The target was a DUF2695 domain-containing protein from Bacillota.

Target sequence: MSELSKEEKKALLKKWKAAQNKKYILSKTKVRSLFRYLEAQLLKTACDNTLHFTEQWLENNLPPEKIESVIAEIREMGGYCDCEVLLNCYEKYDIETC

Starting binder sequence: SREELKSLLERMINAPLTPEQMLEAMKRLYELLKERGFSQQMLDGVRENIILLQEVAGEDDESEDFVKFKADVMRKSRMIAFIAYIQLDHQ

Predicted starting complex, target first:
Amino acid sequence: MSELSKEEKKALLKKWKAAQNKKYILSKTKVRSLFRYLEAQLLKTACDNTLHFTEQWLENNLPPEKIESVIAEIREMGGYCDCEVLLNCYEKYDIETC
Amino acid sequence: SREELKSLLERMINAPLTPEQMLEAMKRLYELLKERGFSQQMLDGVRENIILLQEVAGEDDESEDFVKFKADVMRKSRMIAFIAYIQLDHQ
């Protein structure tokens, strides 16, 4: 209910700006493709608390040598299952989805 | 009720809500998810997003950074609603 102070507003925007400079292995186009895939699969099949669909997408879209590094990035962002990838990694990748 | 929660989520996902409308919807969503025993992880995500929505609601900042930040918060809000919708659908 309380409004954010000017200091809190400045901190949030500054944190967000700093995050915009971070480089990730996946391009924004690839991230958008991953998220669309996850959305489609999760509508059909409940999340099983693993990275099942994420790993499927990675296997079909990246060279094998990149896959572990991407999984490590995802886990660092708080993505330990397919739902968590959507929930926790979205803000980090700064993508536009519908 | 389940019908209220489902209707709210569909509106949050599909309708062109303003940041102010999304903030109010997200606050209501928090209460409904809490009543239905959704995970603490989901509740924490909603609460964090309410804080972000409070930052962008009612602000008329035209800077490029702020406009992008607001769009980012709104996209995250719709993703949160989508995840809750999936979880509700699979109950």

All structures and binding effects described here were computed, not measured.

## Mutant 1: positions 51, 59, 68 and 69

The binder received Ile51→Met in helix 3, Glu59→Asp in the following loop, and Lys68→Glu and Phe69→Ser in helix 4. The starting design had no reliable placement on the target, so the old contacts were unknown. Predicted affinity decreased, and the swaps were dropped. The mutant could not be placed either, leaving no structural explanation.

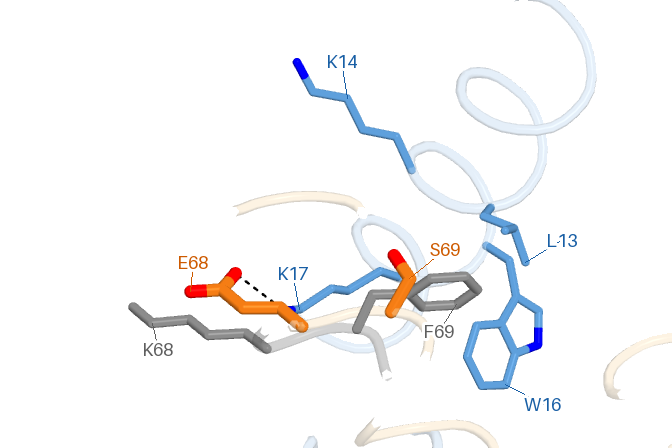
Phe69→Ser and Lys68→Glu, with old side chains in gray, new ones in orange, and target Leu13, Lys14, Trp16 and Lys17 in blue. In every panel, a dashed line is a polar contact in that particular model; the text follows the consensus of the predictions, so the two can differ.

## Mutant 2: positions 48, 69, 72 and 82

Glu48→Asn in helix 3 was combined with Phe69→Met, Asp72→Tyr and Phe82→Trp in helix 4, again without known prior contacts. Computed binding stayed about level. The binding mode remained uncertain, and the starting design remained the parent sequence.

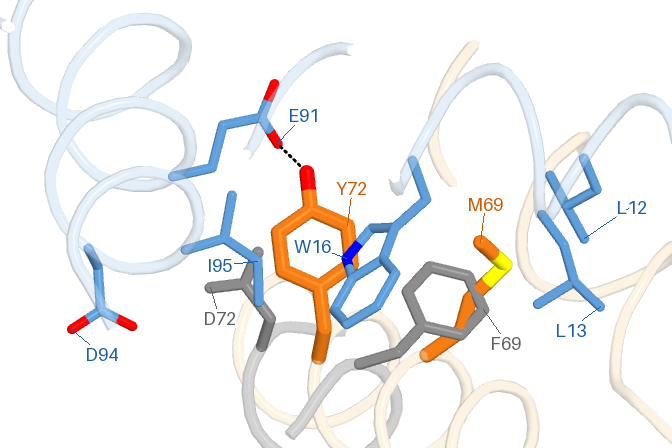
Asp72→Tyr and Phe69→Met, with target Leu13, Trp16, Glu91 and Asp94.

## Mutant 3: position 72

Asp72→Ser was made alone, at a helix 4 position whose contacts were still undefined. The modelled interaction got much stronger, and this became the parent sequence.

The binder now sat in a defined position, with Ser72 against target Trp16 and hydrogen bonded to target Asp94. An aspartate there was probably repelled by Asp94, whereas serine is small, neutral and able to donate a hydrogen bond. Tyrosine had also removed the charge in mutant 2, so size may matter too, although the accompanying swaps cloud that comparison.

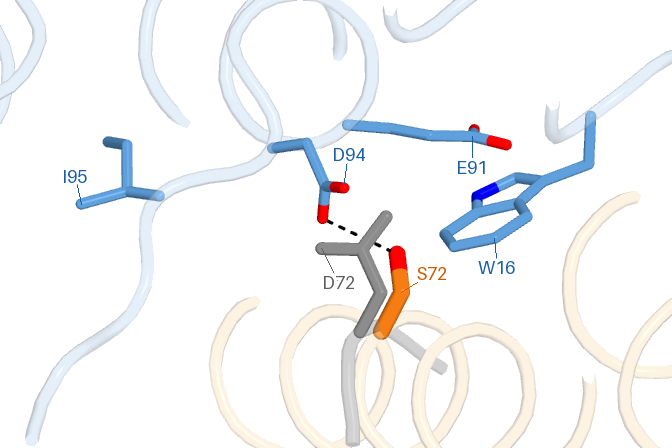
Asp72→Ser, with target Trp16, Glu91, Asp94 and Ile95.

## Mutant 4: positions 42, 52, 66 and 75

The swaps were Met42→Ile and Leu52→Ile in helix 3, and Phe66→Ile and Arg75→Lys in helix 4. The first three residues had only grazed target Leu87, Glu91 and Leu13, respectively. Arg75 had lain against target Tyr90, Ile95 and Glu96, with a salt bridge to Asp94 and a hydrogen bond to the Ile95 backbone. The modelled interface deteriorated, and the parent sequence was kept.

Ile52 and Ile66 packed against target Leu12 and Leu13, and binder Glu55 paired with target Lys9. Lys75, however, touched target Tyr90 and Thr97 without either of arginine's polar links. That loss may have outweighed the gains, though no swap was isolated.

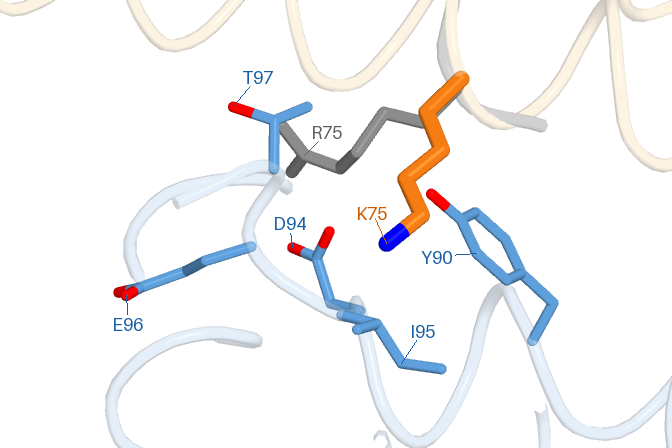
Arg75→Lys, with target Tyr90, Asp94, Ile95, Glu96 and Thr97.

## Mutant 5: position 75

Arg75→His changed only the arginine that linked helix 4 to target Asp94 and Ile95. Computed binding went down sharply, and the swap was discarded. His75 hydrogen bonded to target Tyr90 and still touched Glu96, but both links were gone, as was the packing of binder Gln41 against target Glu84. Histidine is short and mostly uncharged, so it probably could not replace a guanidinium group that engaged a carboxylate and the backbone at once.

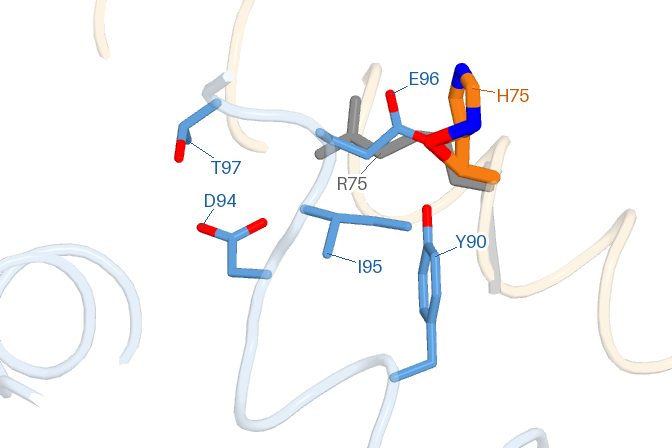
Arg75→His, with target Tyr90, Asp94, Ile95 and Glu96.

## Mutant 6: positions 65, 75, 76 and 82

Helix 4 received Asp65→Gln, Arg75→Tyr, Lys76→Glu and Phe82→Asn. The first three residues had formed salt bridges with target Lys17, Asp94 and Glu91, respectively, while Phe82 had rested on target Glu39 and Leu43. Predicted affinity decreased greatly, and nothing was carried forward. The binder no longer had a dependable position, plausibly because three charge pairs and an aromatic contact were removed together, with an acid introduced opposite target Glu91.

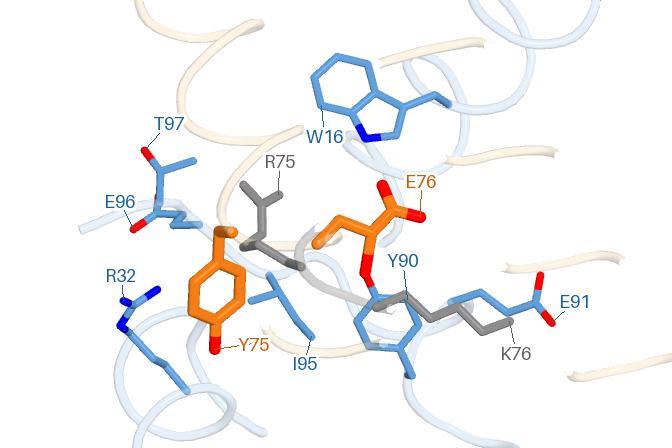
Arg75→Tyr and Lys76→Glu, with target Tyr90, Glu91, Ile95 and Glu96.

## Mutant 7: position 80

Ile80→Tyr enlarged a helix 4 residue that had just brushed target Leu87. The modelled interaction got weaker, so isoleucine stayed. Tyr80 made fuller contact with Leu87 and binder Phe69 reached target Leu12, but binder Gln41 stopped packing against target Glu84. The bulky ring may have shifted the binder at the expense of its fit nearby.

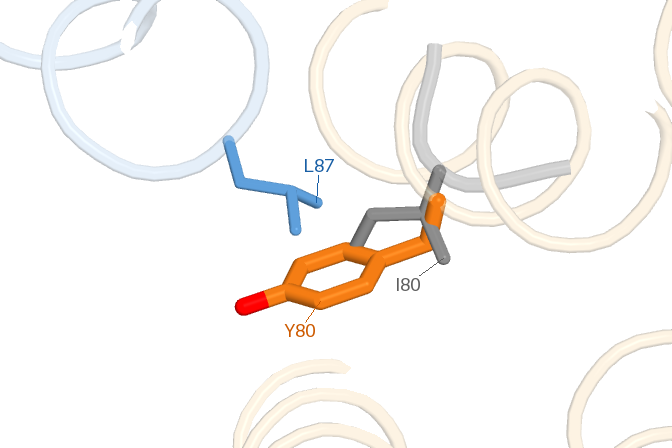
Ile80→Tyr, with target Leu87.

## Mutant 8: position 68

Lys68→Arg replaced a helix 4 side chain lying against target Trp16. Predicted affinity was essentially unchanged, and lysine was retained. Arg68 made the same contact, suggesting that either long, basic side chain could cover the indole ring.

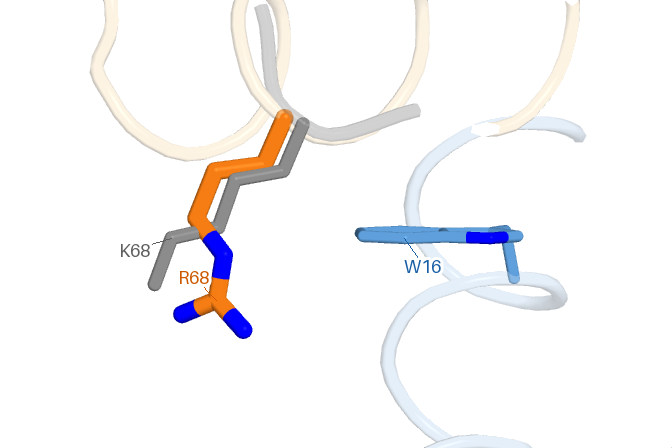
Lys68→Arg, with target Trp16.

## Mutant 9: position 83

Ile83→Phe altered the helix 4 residue seated on target Leu86 and Leu87. The modelled interface deteriorated severely, and the swap was rejected. Phe83 touched target Cys83 and Leu87 but left Leu86. Binder Gln41 lost its hydrogen bond and packing with target Glu84, and binder Ile86 came off target Leu43. The ring was probably too large for this spot, disturbing contacts on both helices.

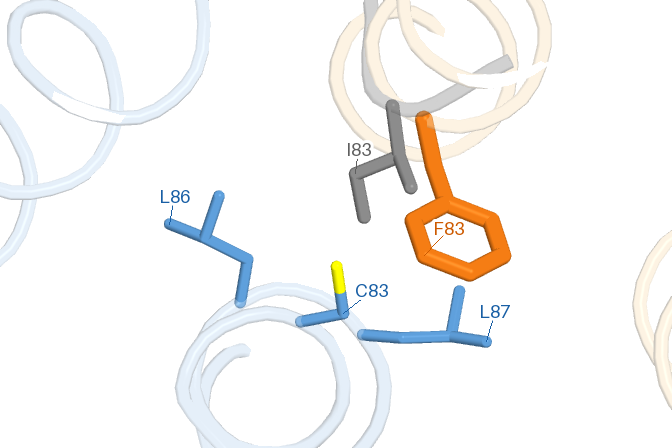
Ile83→Phe, with target Cys83, Leu86 and Leu87.

## Mutant 10: position 89

Asp89→Ile was made near the end of helix 4, where the aspartate had no consistent target partner. Computed binding went up substantially, and the swap entered the parent sequence. Ile89 only skimmed target Leu43, while binder Tyr85 newly packed against that leucine. A nonpolar neighbour likely suited Leu43 better than a carboxylate, and losing aspartate may have steadied the helix. These modest contacts do not fully explain so large a gain.

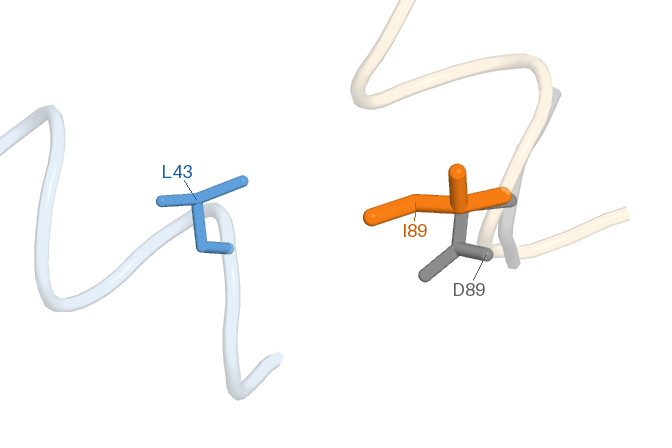
Asp89→Ile, with target Leu43.

## Mutant 11: positions 65, 72, 82 and 89

This mutant carried Asp65→Tyr, Ser72→Asn, Phe82→His and Ile89→Tyr, all in helix 4. Asp65 had paired with target Lys17, and Ser72 had hydrogen bonded to target Trp16 and Asp94. Phe82 had covered target Glu39, Leu43 and Leu86, with Ile89 at the edge of Leu43. A large decrease in predicted affinity followed, and the parent sequence stood. The complex could no longer be modelled with confidence. A lost salt bridge, crowding at position 72 and a more polar ring at 82 could each have contributed.

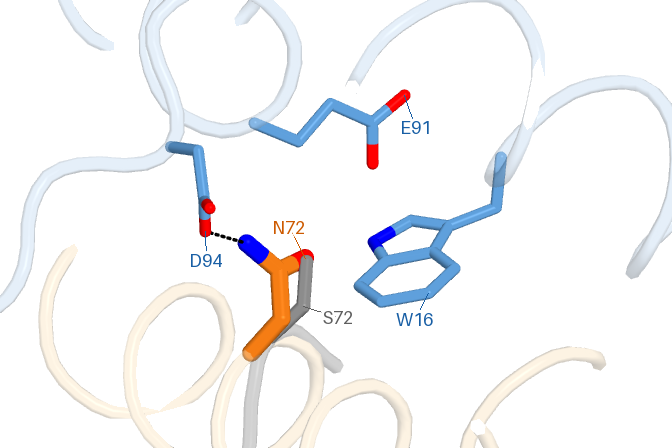
Ser72→Asn, with target Trp16, Glu91 and Asp94.

## Mutant 12: position 45

Gly45→Lys added a side chain at a helix 3 position that had made no lasting target contact. The modelled interface improved, and this mutant became the parent sequence. Lys45 ran along target Leu87, hydrogen bonded to Asn88 and formed a salt bridge with Glu91. Lysine appeared well matched to the site, offering a hydrocarbon stem to the leucine and a charged tip to the polar residues. It also generally favors a helix more than glycine does.

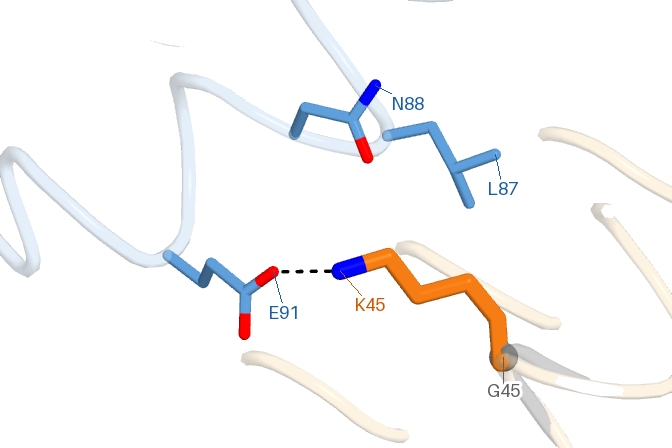
Gly45→Lys, with target Leu87, Asn88 and Glu91.

## Mutant 13: positions 54, 55, 76 and 83

Gln54→Ile and Glu55→Tyr in helix 3 came with Lys76→Arg and Ile83→Val in helix 4. Gln54 had lightly touched target Met1, and Glu55 had lain on target Leu4, Lys9 and Leu12. Lys76 had formed a salt bridge with target Glu91, and Ile83 had sat on target Leu86 and Leu87. Predicted affinity increased, and all four swaps were carried forward.

Ile54 packed more fully against target Met1, while Tyr55 and Val83 kept their predecessors' partners. Arg76 touched target Glu91 without the salt bridge. Binder Ile51 and Ile89 settled onto target Leu4 and Leu43, respectively, and binder Phe69 left target Leu12. Better nonpolar packing is a plausible cause, but no single swap can be credited.

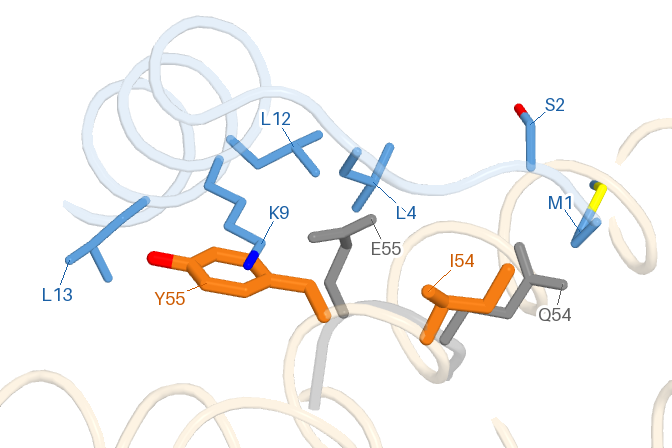
Glu55→Tyr and Gln54→Ile, with target Met1, Leu4, Lys9 and Leu12.

## Mutant 14: position 69

Phe69→Tyr added a hydroxyl to the helix 4 ring resting on target Leu13 and Trp16. Computed binding hardly moved, and phenylalanine stayed. Tyr69 kept both contacts, so the shared ring probably supplied what this site needed.

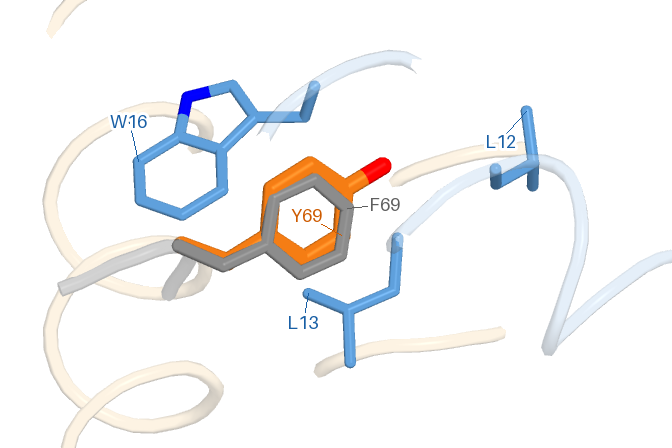
Phe69→Tyr, with target Leu12, Leu13 and Trp16.

## Mutant 15: position 51

Ile51→Met changed a helix 3 residue in contact with target Met1 and Leu4. The modelled interaction was about as strong as before, and the swap was not kept. Met51 retained only Leu4, binder Ile89 stopped packing against target Leu43, and binder Glu48 came near the like-charged target Glu91. These seemingly unfavorable changes do not explain the level result.

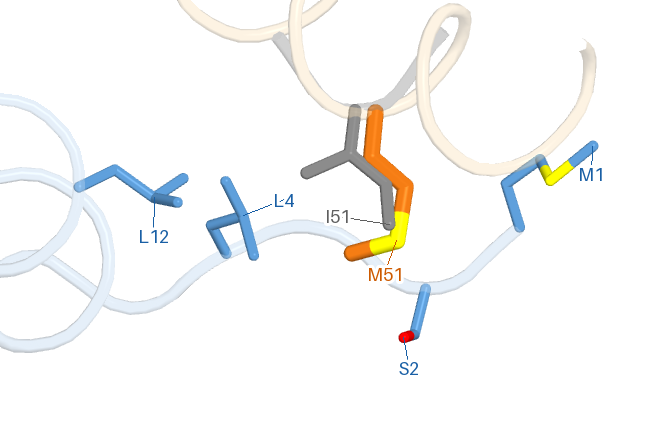
Ile51→Met, with target Met1, Ser2, Leu4 and Leu12.

## Mutant 16: position 69

Phe69→Lys put a flexible, charged chain in place of the ring against target Leu13 and Trp16. Computed binding went down, leaving the parent sequence as it was. Lys69 held only Trp16. Binder Tyr55 lost target Lys9 and Leu12, and binder Glu59 lost its salt bridge to Lys9. Instead, binder Ile51 met both of those target residues, and binder Glu48 reached Leu12. Given that tyrosine was tolerated, an aromatic ring here likely helped seat the binder along this target helix.

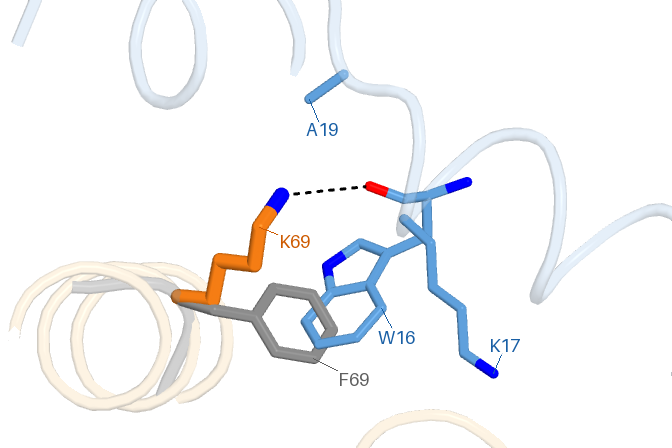
Phe69→Lys, with the old binder superimposed on the new pose beside target Trp16, Lys17 and Ala19.

## Mutant 17: positions 55, 66, 67 and 68

Tyr55→Ala in helix 3 was joined by Phe66→Ser, Val67→Ile and Lys68→Arg in helix 4. Tyr55 had covered target Leu4, Lys9 and Leu12, Lys68 had touched target Trp16, and the other two had no regular partners. Predicted affinity held roughly steady, and none of the swaps was adopted.

Ala55 kept only faint contact with its three partners, Ser66 grazed target Leu13, and binder Ile89 no longer packed against target Leu43. Meanwhile, Arg68 added a salt bridge to target Glu96, and binder Phe69 regained target Leu12. Gains may have offset losses, or the ring at 55 may have contributed little.

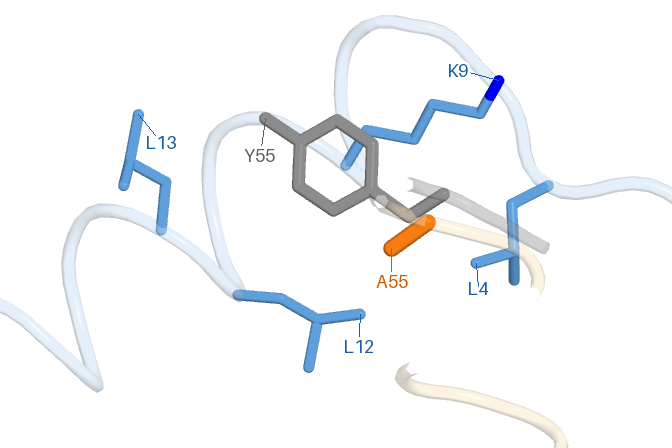
Tyr55→Ala, with target Leu4, Lys9, Leu12 and Leu13.

## Mutant 18: position 52

Leu52→Val shortened a helix 3 side chain touching target Leu12. There was no clear change in computed binding, and leucine was retained. Val52 still reached Leu12, which may explain the tolerance. Binder Arg47, Ile54 and Phe69 picked up target Met1, Glu3 and Leu12, respectively, while binder Ile86 lost target Leu43.

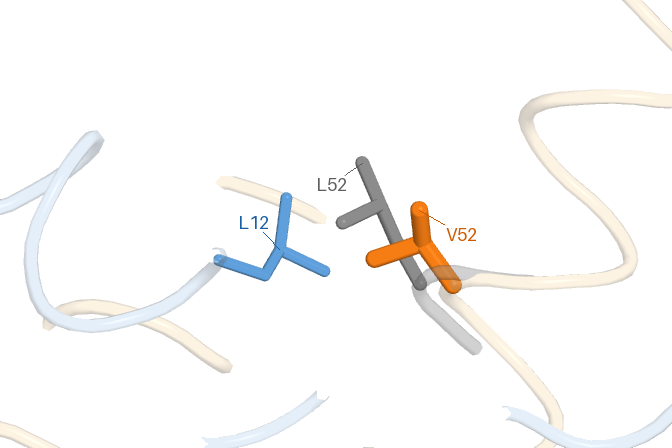
Leu52→Val, with target Leu12.

## The best design

Mutant 13 ranked highest, with far greater predicted affinity than the start and a confidently modelled interface. It carried Gly45→Lys, Gln54→Ile, Glu55→Tyr, Asp72→Ser, Lys76→Arg, Ile83→Val and Asp89→Ile.

Final binder sequence: SREELKSLLERMINAPLTPEQMLEAMKRLYELLKERGFSQQMLDKVRENIILLIYVAGEDDESEDFVKFKASVMRRSRMIAFVAYIQLIHQ

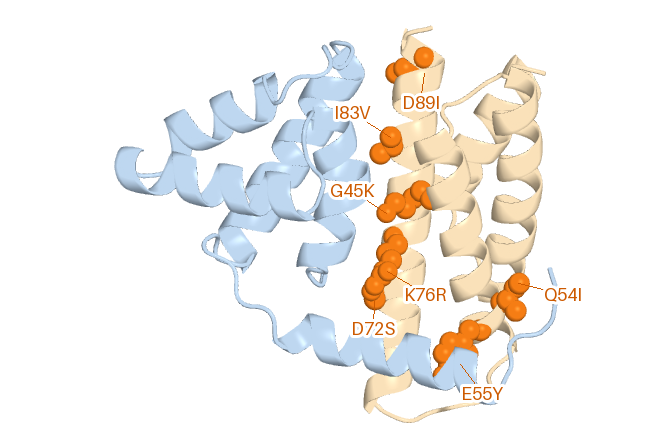
The whole final complex, with the target in pale blue, the binder in pale orange, and side chains that differ from the start as orange spheres.

## What this target wants from a binder

The predictions favored a binder whose helix 4 complemented the target's acidic stretch around Glu91 and Asp94. The clearest preferences were a small, neutral hydrogen bonding residue at binder position 72, where serine linked target Trp16 and Asp94, and arginine at 75, which engaged target Asp94 and the Ile95 backbone. From helix 3, lysine at 45 suited target Leu87, Asn88 and Glu91.

On either side, they favored nonpolar groups of fitting size: an aromatic ring at binder position 69 for target Leu13 and Trp16, valine or isoleucine at 83 for target Leu86 and Leu87, and isoleucine at 89, which joined binder Phe82, Tyr85 and Ile86 around target Leu43. Binder Gln41 hydrogen bonded to target Glu84 and Asn88, and binder Glu59 and Asp65 paired with target Lys9 and Lys17, although none of these three was varied alone. Binder positions 51, 52 and 68 tolerated conservative swaps.

The predictions argued against aspartate at binder positions 72 and 89, replacing Arg75, lysine at 69, and bulky rings at 80 or 83, where a new local contact came with losses elsewhere in the interface.